Substitutions in a nanobody designed against mosGCTL-1

Our target is the mosquito C-type lectin mosGCTL-1.

Target sequence: MLTKGITLILLLVLVHSSHGDSTPNRKFYIPSIRANWFKANEFCNSLKMRLVAIRSQEDNDAVARYVRTTSKFTDNCSFWIGASDLADEGTFVWVATGEEVTYTNWRENEPNNEGGNEDCIQLAYIPALNYHWSWNDNTCAGQSLYFICESVECDCVQPF

Starting nanobody sequence: EVQLVESGGGLVQPGGSLTLSCAASGSTSGIILMAWYRQAPGKKRELVAGIFVSGLTYYMDSVKGRFTISRDNAKNSVYLQMNSLRAEDTAVYYCAADSLENGAVEYWGQGTLVTVSS

Predicted starting complex, target first:
């Protein structure tokens, strides 16, 4: 029993100690400029960054923590993120990577795409409208918002 | 740390021109965006024009075609050429910079007054 207990503790410590290097190192940046989604994408890409992809609740929380440290955080703020369904209506894709969006954090009753032209995703914190770091679809060209860039790490596919 | 110093403000008649300058000093290697904001009395500060380290520019709609932002990387300076000035362009103009050093910090200058009046 004692030997099994010691082994379990050591395994937990070893797993925890070796865990950090497999996690992507992400840095975020919100430029001090508002833009429509297309210009936002261009600005991020020109800096060798990309509009942020949020693939999990952990990602959503990390982005939220970052925004709270910036001057752009208020009780009525929203930000473009890197997903759209412009290429195939109803199928959102993280545009920079080509991955289909599978994790979502929509506000209740979103996406509703009323009018058929809300093809880009914003992350919002607006408690008065029941947005708590949750997502909304919106017109890509018609709205000028702050936007969140993230660093691009080289996670290159190895050639054979 | 970055320091920003604006110059070139003054009194000008409608239809006239001014060039604003902003010199950055200190830890300037992390600067990725330099921009001009303005604030008229009783109004909120608004973004006028910006230029990224990539060379991409932004202009607010009311100044497109009249104002031009440019940079001189050797001098760590940004300029705002303002042509066809109107009374509504009267404001204190502020230089601002985004730096990625230490986690994306904003820096601001002290401002330079532009008055457009006959």
């Amino acid at each position: 029993m004692l030997t099994k207990g010691i082994t379990l503790i050591l395994l937990l410590v070893l797993v925890h100690s070796s865990h950090g290097d497999s996690t992507p190192n992400r840095k975020f940046y919100i430029p001090s400029i508002r833009a429509n989604w297309f210009k936002a994408n261009e600005f991020c890409n020109s800096l060798k960054m990309r509009l942020v992809a949020i693939r999990s609740q952990e990602d959503n929380d990390a982005v939220a923590r970052y925004v709270r440290t910036t001057s752009k955080f208020t009780d009525n703020c929203s930000f473009w993120i890197g997903a759209s369904d412009l290429a195939d209506e109803g199928t959102f894709v993280w545009v920079a990577t080509g991955e289909e969006v599978t994790y979502t954090n929509w506000r209740e009753n979103e996406p509703n795409n009323e009018g058929g032209n809300e093809d880009c995703i914003q992350l919002a914190y607006i408690p008065a409208l029941n947005y708590h770091w949750s997502w909304n679809d919106n017109t890509c060209a018609g709205q000028s918002l702050y936007f969140i860039c993230e660093s691009v790490e080289c996670d290159c596919v190895q050639p054979f | 740390e970055v320091q920003l110093v604006e110059s070139g403000g003054g009194l000008v008649q409608p239809g006239g021109s001014l060039t604003l300058s902003c010199a950055a000093s200190g830890s300037t290697s992390g600067i990725i965006l330099m921009a001009w904001y303005r604030q008229a009395p009783g109004k909120k500060r608004e973004l006028v024009a910006g230029i990224f380290v990539s060379g991409l520019t932004y202009y607010m709609d009311s100044v497109k075609g009249r104002f031009t932002i440019s940079r001189d990387n050797a001098k760590n300076s940004v300029y705002l050429q303002m042509n066809s000035l109107r009374a509504e362009d009267t404001a204190v103009y502020y230089c601002a910079a985004d730096s990625l050093e230490n986690g994306a910090v904003e820096y601001w200058g002290q401002g330079t007054l532009v008055t457009v009046s006959s």

Nothing here is measured: every structure and every effect on binding is a computed prediction.

1. We begin with I32V in the binder's CDR1, numbering sequentially along each chain. With this substitution, the predicted association seems to improve. Valine rests against target Tyr29 just as isoleucine does, and binder Ala104 now reaches that ring too. Trimming one carbon may let CDR3 settle closer. We carry I32V forward, and this mutant becomes the incumbent, the design to beat.

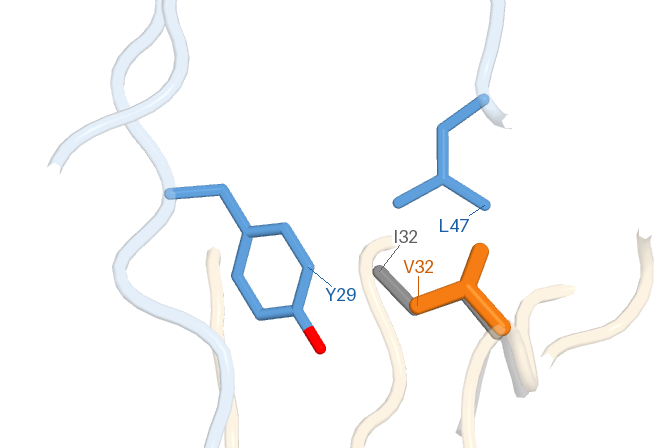
I32V is shown with target Tyr29 and Leu47, with the old side chain gray, the new one orange and the target residues blue. These views use one predicted model apiece and draw its polar contacts as dashes; some don't hold up in repeat predictions, and the text doesn't count them.

2. Applied to the incumbent, L33H, S54E and Y58I strongly disfavor binding in the prediction. In CDR1, binder Leu33 lies against target Ser32 and Ile33, whereas histidine keeps only Ile33. In CDR2, glutamate loses the hydrogen bond from binder Ser54 to target Ser46, although binder Ile58 adds target Ala35 and Phe43 to its neighbors. The new packing apparently fails to offset the losses, but we cannot blame any single substitution.

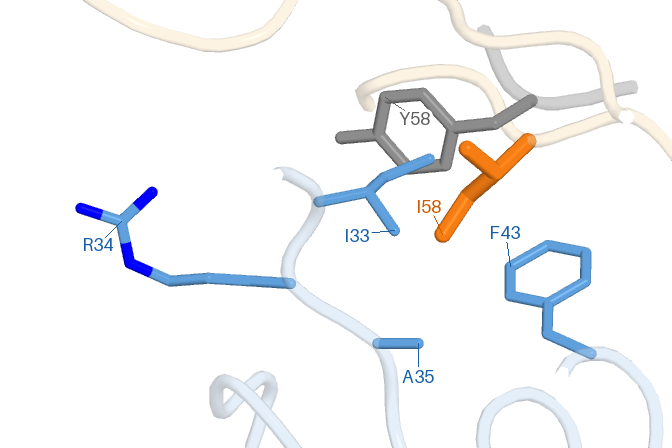
Y58I is shown with target Ile33, Arg34, Ala35 and Phe43.

3. Given F52S, L56N and D98I, the mutant is expected to fall far short of the incumbent. Binder Phe52 ordinarily covers target Pro31, Ile33, Phe43 and Leu47, while binder Leu56 leans on the target helix at Glu42, Phe43 and Ser46. Both become polar, and Asp98 in CDR3 gives up its hydrogen-bonding carboxylate. The mutant cannot be placed reliably on the target, so we have no new contacts to interpret.

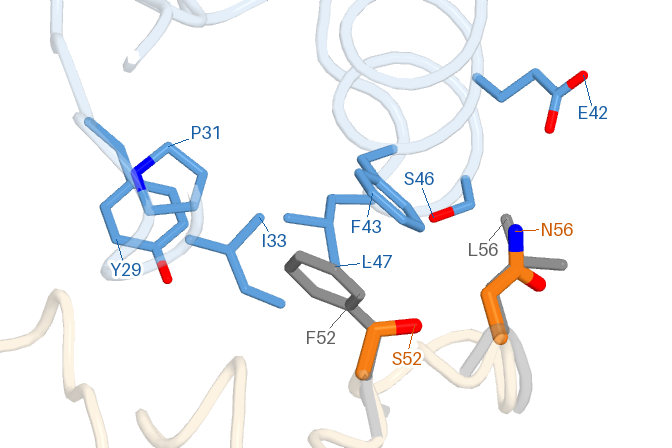
F52S and L56N are laid onto the incumbent's pose, near target Pro31, Ile33, Glu42, Phe43, Ser46 and Leu47.

4. Adding F52Y to the binder is predicted to make binding much weaker. Of the hydrophobic target patch under phenylalanine, tyrosine retains only Phe43. Hydrogen bonds also disappear between binder Tyr37 and the backbone of target Ser32, and between binder Ser54 and target Ser46. The added hydroxyl probably finds neither room nor a partner here, and so unsettles its surroundings.

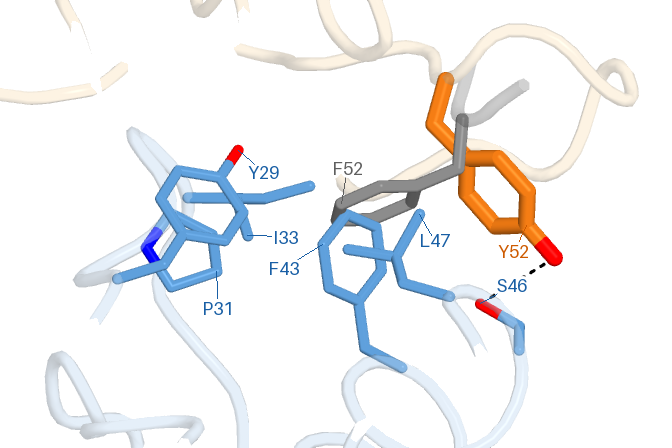
F52Y appears with target Pro31, Ile33, Phe43 and Leu47.

5. With L33I, the modelled association seems to deteriorate. The new side chain touches target Pro31 in place of Ser32 and Ile33, and binder Phe52 loses its own hold on that proline. Binder Glu106 trades its links to target Ser71 and Lys72 for a hydrogen bond to target Ser32. Leucine and isoleucine are isomers, so the likely issue is shape, with the branch now closer to the backbone.

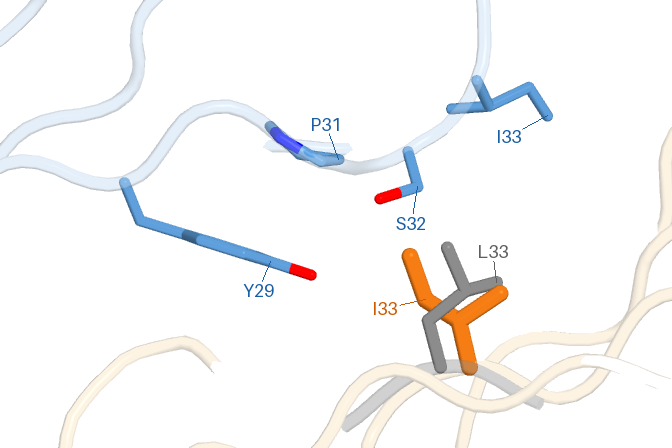
L33I is drawn beside target Tyr29, Pro31, Ser32 and Ile33.

6. Applied to the incumbent, F52L is computed to disfavor binding. Leucine still meets target Phe43 and Leu47 on the helix, but misses Pro31 and Ile33 on the neighboring loop. Binder Ser54 and Leu56 also stop packing against target Ser46. Hydrophobicity alone seems insufficient, and it may take the breadth of a phenyl ring to span helix and loop.

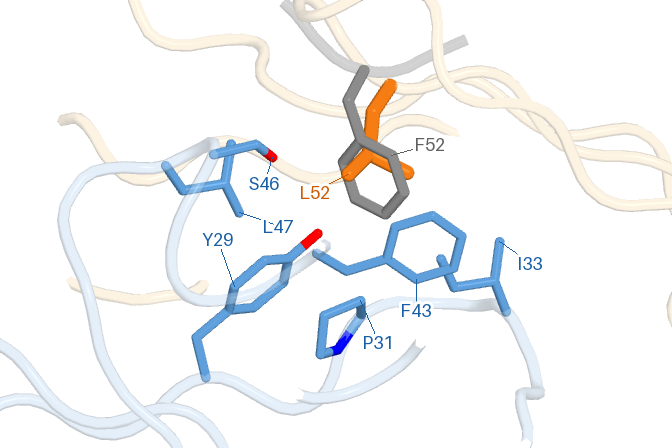
F52L is shown with target Pro31, Ile33, Phe43, Ser46 and Leu47.

7. Given Y58A, the mutant is expected to surpass the incumbent in binding the target. Tyrosine at this CDR2 position contacts target Ile33, while alanine, despite its size, contacts both Ile33 and Phe43. Removing the bulky ring plausibly lets this part of the binder approach the hydrophobic surface more closely. The incumbent now carries I32V and Y58A.

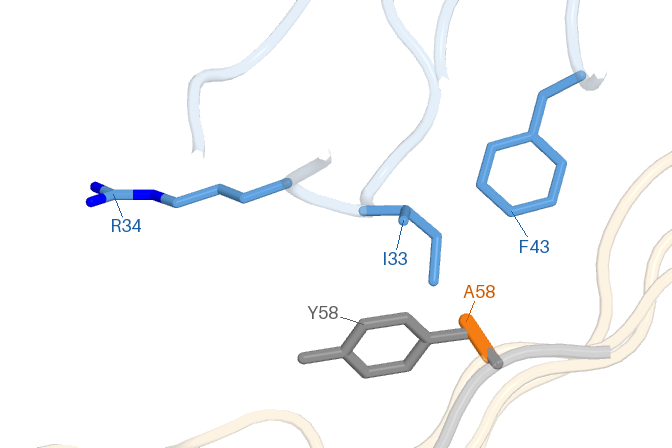
Y58A appears with target Ile33, Arg34 and Phe43.

8. Adding D98I alone should, by prediction, make binding far weaker. Binder Asp98 lies against target Tyr29 and hydrogen-bonds to it, as well as to the side chain and backbone of target Ser32. An isoleucine side chain can make none of those bonds, and no dependable arrangement of the complex emerges. This suggests that the aspartate is a polar anchor on the target loop.

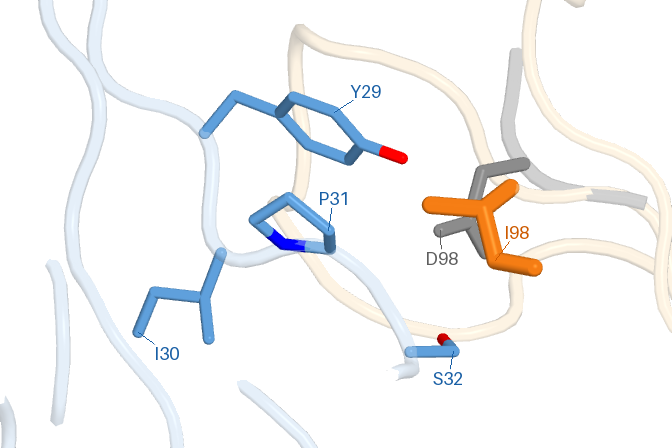
D98I is laid onto the incumbent's pose, beside target Tyr29, Ile30, Pro31 and Ser32.

9. With L33F, F52M and S54G, the computed association deteriorates sharply. Binder Phe33 keeps leucine's contacts with target Ser32 and Ile33. Binder Met52 reaches target Pro31, Phe43 and Leu47 but misses Ile33, and binder Gly54 has no side chain to bond with target Ser46. Those losses may add up, though their separate costs are unknown.

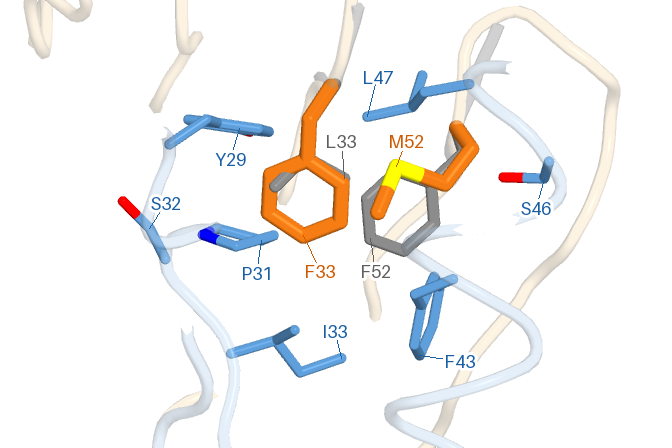
F52M and L33F are shown with target Pro31, Ser32, Ile33, Phe43 and Leu47.

10. Applied to the incumbent, A58S is predicted to be roughly binding-neutral. Serine touches target Ile33 and Phe43 just as alanine does. Small size therefore seems to matter more here than strict hydrophobicity. With no clear gain, the incumbent keeps alanine.

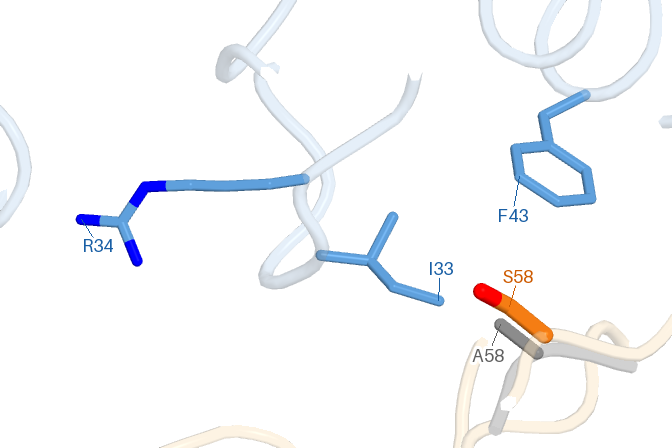
A58S is drawn beside target Ile33, Arg34 and Phe43.

11. Given V32D, F52I and L100V, the mutant is expected to bind far less well than the incumbent. Binder Val32 and Leu100 both ordinarily rest on target Tyr29. Here the first becomes charged and the second shorter, while binder position 52 loses its ring. Hydrophobic packing probably suffers at both sites, but the mutant's placement is too uncertain to show how.

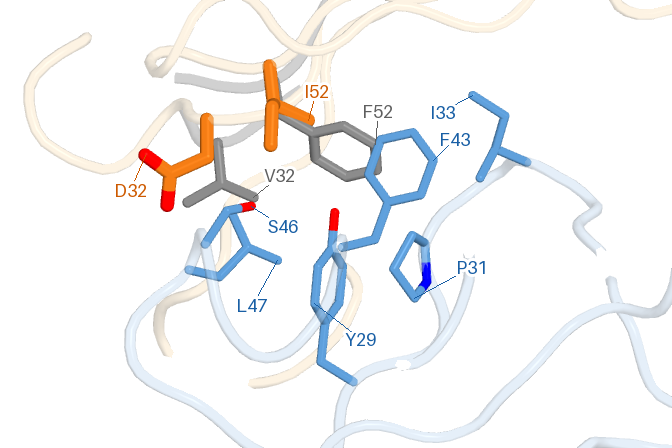
F52I and V32D are laid onto the incumbent's pose, near target Tyr29, Pro31, Ile33, Phe43 and Leu47.

12. Adding V53I, E101D and G103P is predicted to make binding tighter. Binder position 53 only grazes target Leu47 before and after, and position 101 has no lasting contact either way. The visible change is at binder Pro103 in CDR3: unlike glycine, it packs against target Tyr29 and makes a backbone hydrogen bond to target Tyr66. Binder Ala104 moves from target Tyr29 to Thr69. Proline may steady the loop in a useful shape, though no mutant isolates its effect. All three substitutions join the incumbent.

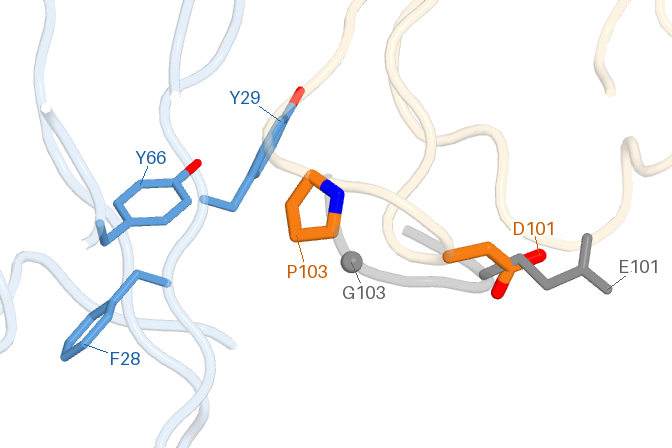
G103P and E101D appear with target Phe28, Tyr29 and Tyr66.

13. With L33V, P103N and A104F, the modelled association seems to deteriorate greatly. Binder Val33 merely brushes the target loop, and binder Asn103 exchanges proline's contacts for a hydrogen bond to target Lys27. Binder Phe104 lies on target Tyr29 and Met49 instead of Thr69, while binder Ser54 and Leu56 let go of target Ser46. The new CDR3 contacts apparently cannot make up for the combined losses.

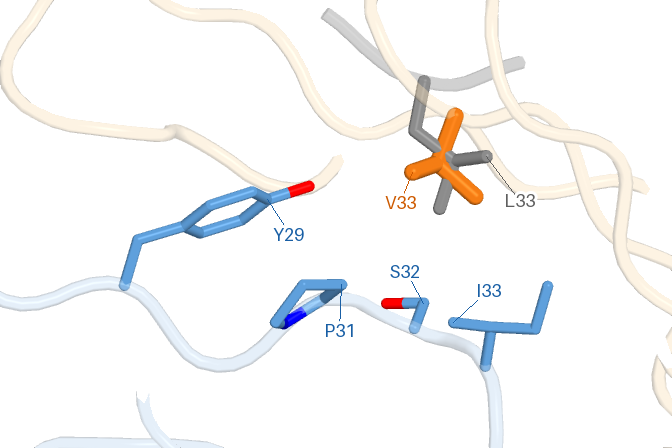
L33V is shown with target Tyr29, Pro31, Ser32 and Ile33.

14. Applied to the incumbent, L33I, L56T and L100I are computed to disfavor binding strongly. The binder shifts, and its Thr56 meets target Lys39 and Phe43, leaving Glu42 and Ser46. Binder Ile100 keeps target Tyr29 but lacks the incumbent's contact with Met49, and binder Ser54 loses its hydrogen bond. As with L33I alone, binder Ile33 takes over target Pro31 from binder Phe52, so that substitution probably contributes.

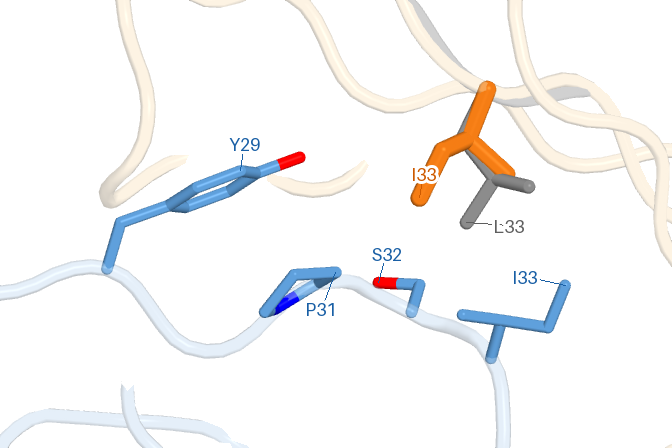
L33I is drawn with target Tyr29, Pro31, Ser32 and Ile33, with the old binder laid onto the new pose.

15. Given I53Y, D98N and E106S, the mutant is expected to fall far below the incumbent in binding. The binder sits differently altogether: its Asn98 leaves target Tyr29 and Ser32 for Asn76 and Leu129. Binder Ser106 also bonds to target Asn76, replacing glutamate's hydrogen bond to Ser71 and salt bridge with Lys72, while binder Tyr53 finds no consistent partner. Removing both carboxylates may release the original pose, though we cannot separate the three substitutions.

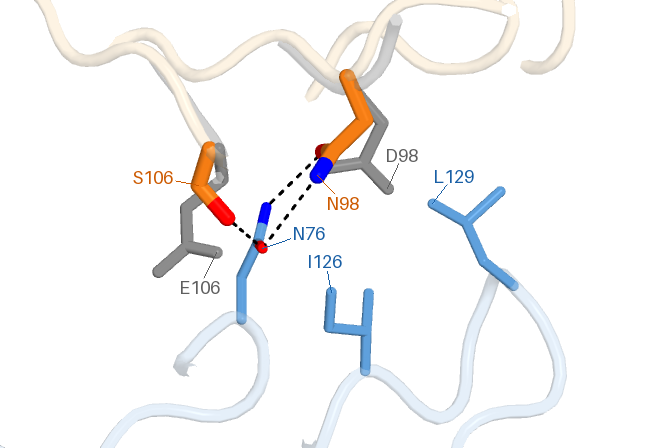
D98N and E106S appear with target Asn76, Ile126 and Leu129, with the old binder laid onto the new pose.

The best design overall is mutant 12, which carries I32V, V53I, Y58A, E101D and G103P. It is predicted to bind far better than the start, and its interface is modelled with confidence.

Final nanobody sequence: EVQLVESGGGLVQPGGSLTLSCAASGSTSGIVLMAWYRQAPGKKRELVAGIFISGLTAYMDSVKGRFTISRDNAKNSVYLQMNSLRAEDTAVYYCAADSLDNPAVEYWGQGTLVTVSS

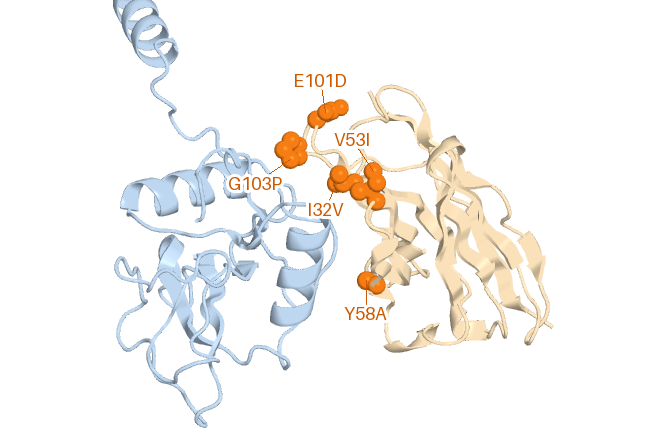
The whole final complex is shown with the target pale blue, the binder pale orange and the side chains that differ from the start as orange spheres.

So what does this target want? On its hydrophobic patch of Pro31, Ile33, Phe43 and Leu47, the predictions favor phenylalanine at binder position 52, flanked by leucine at 33 and a small residue, alanine or serine, at 58. Binder Ser54 and Leu56 engage the target helix around Ser46, although we see them changed only in combinations. The binder's framework helps too, with its Leu47 on target Ile33 and its Tyr37 bonded to the backbone of target Ser32.

For polar contacts, the predictions favor binder Asp98 facing target Tyr29 and Ser32 and, less directly, binder Glu106 facing target Ser71 and Lys72. Around target Tyr29, they favor nonpolar binder side chains: valine at 32 and, on evidence from combined substitutions, leucine at 100 and proline at 103.

The clearest things to avoid in the binder are tyrosine or leucine at 52, isoleucine at 33 or 98, and the bulk of tyrosine at 58. Even chemically similar replacements can weaken predicted binding, so a side chain's shape seems to matter here as well as its polarity.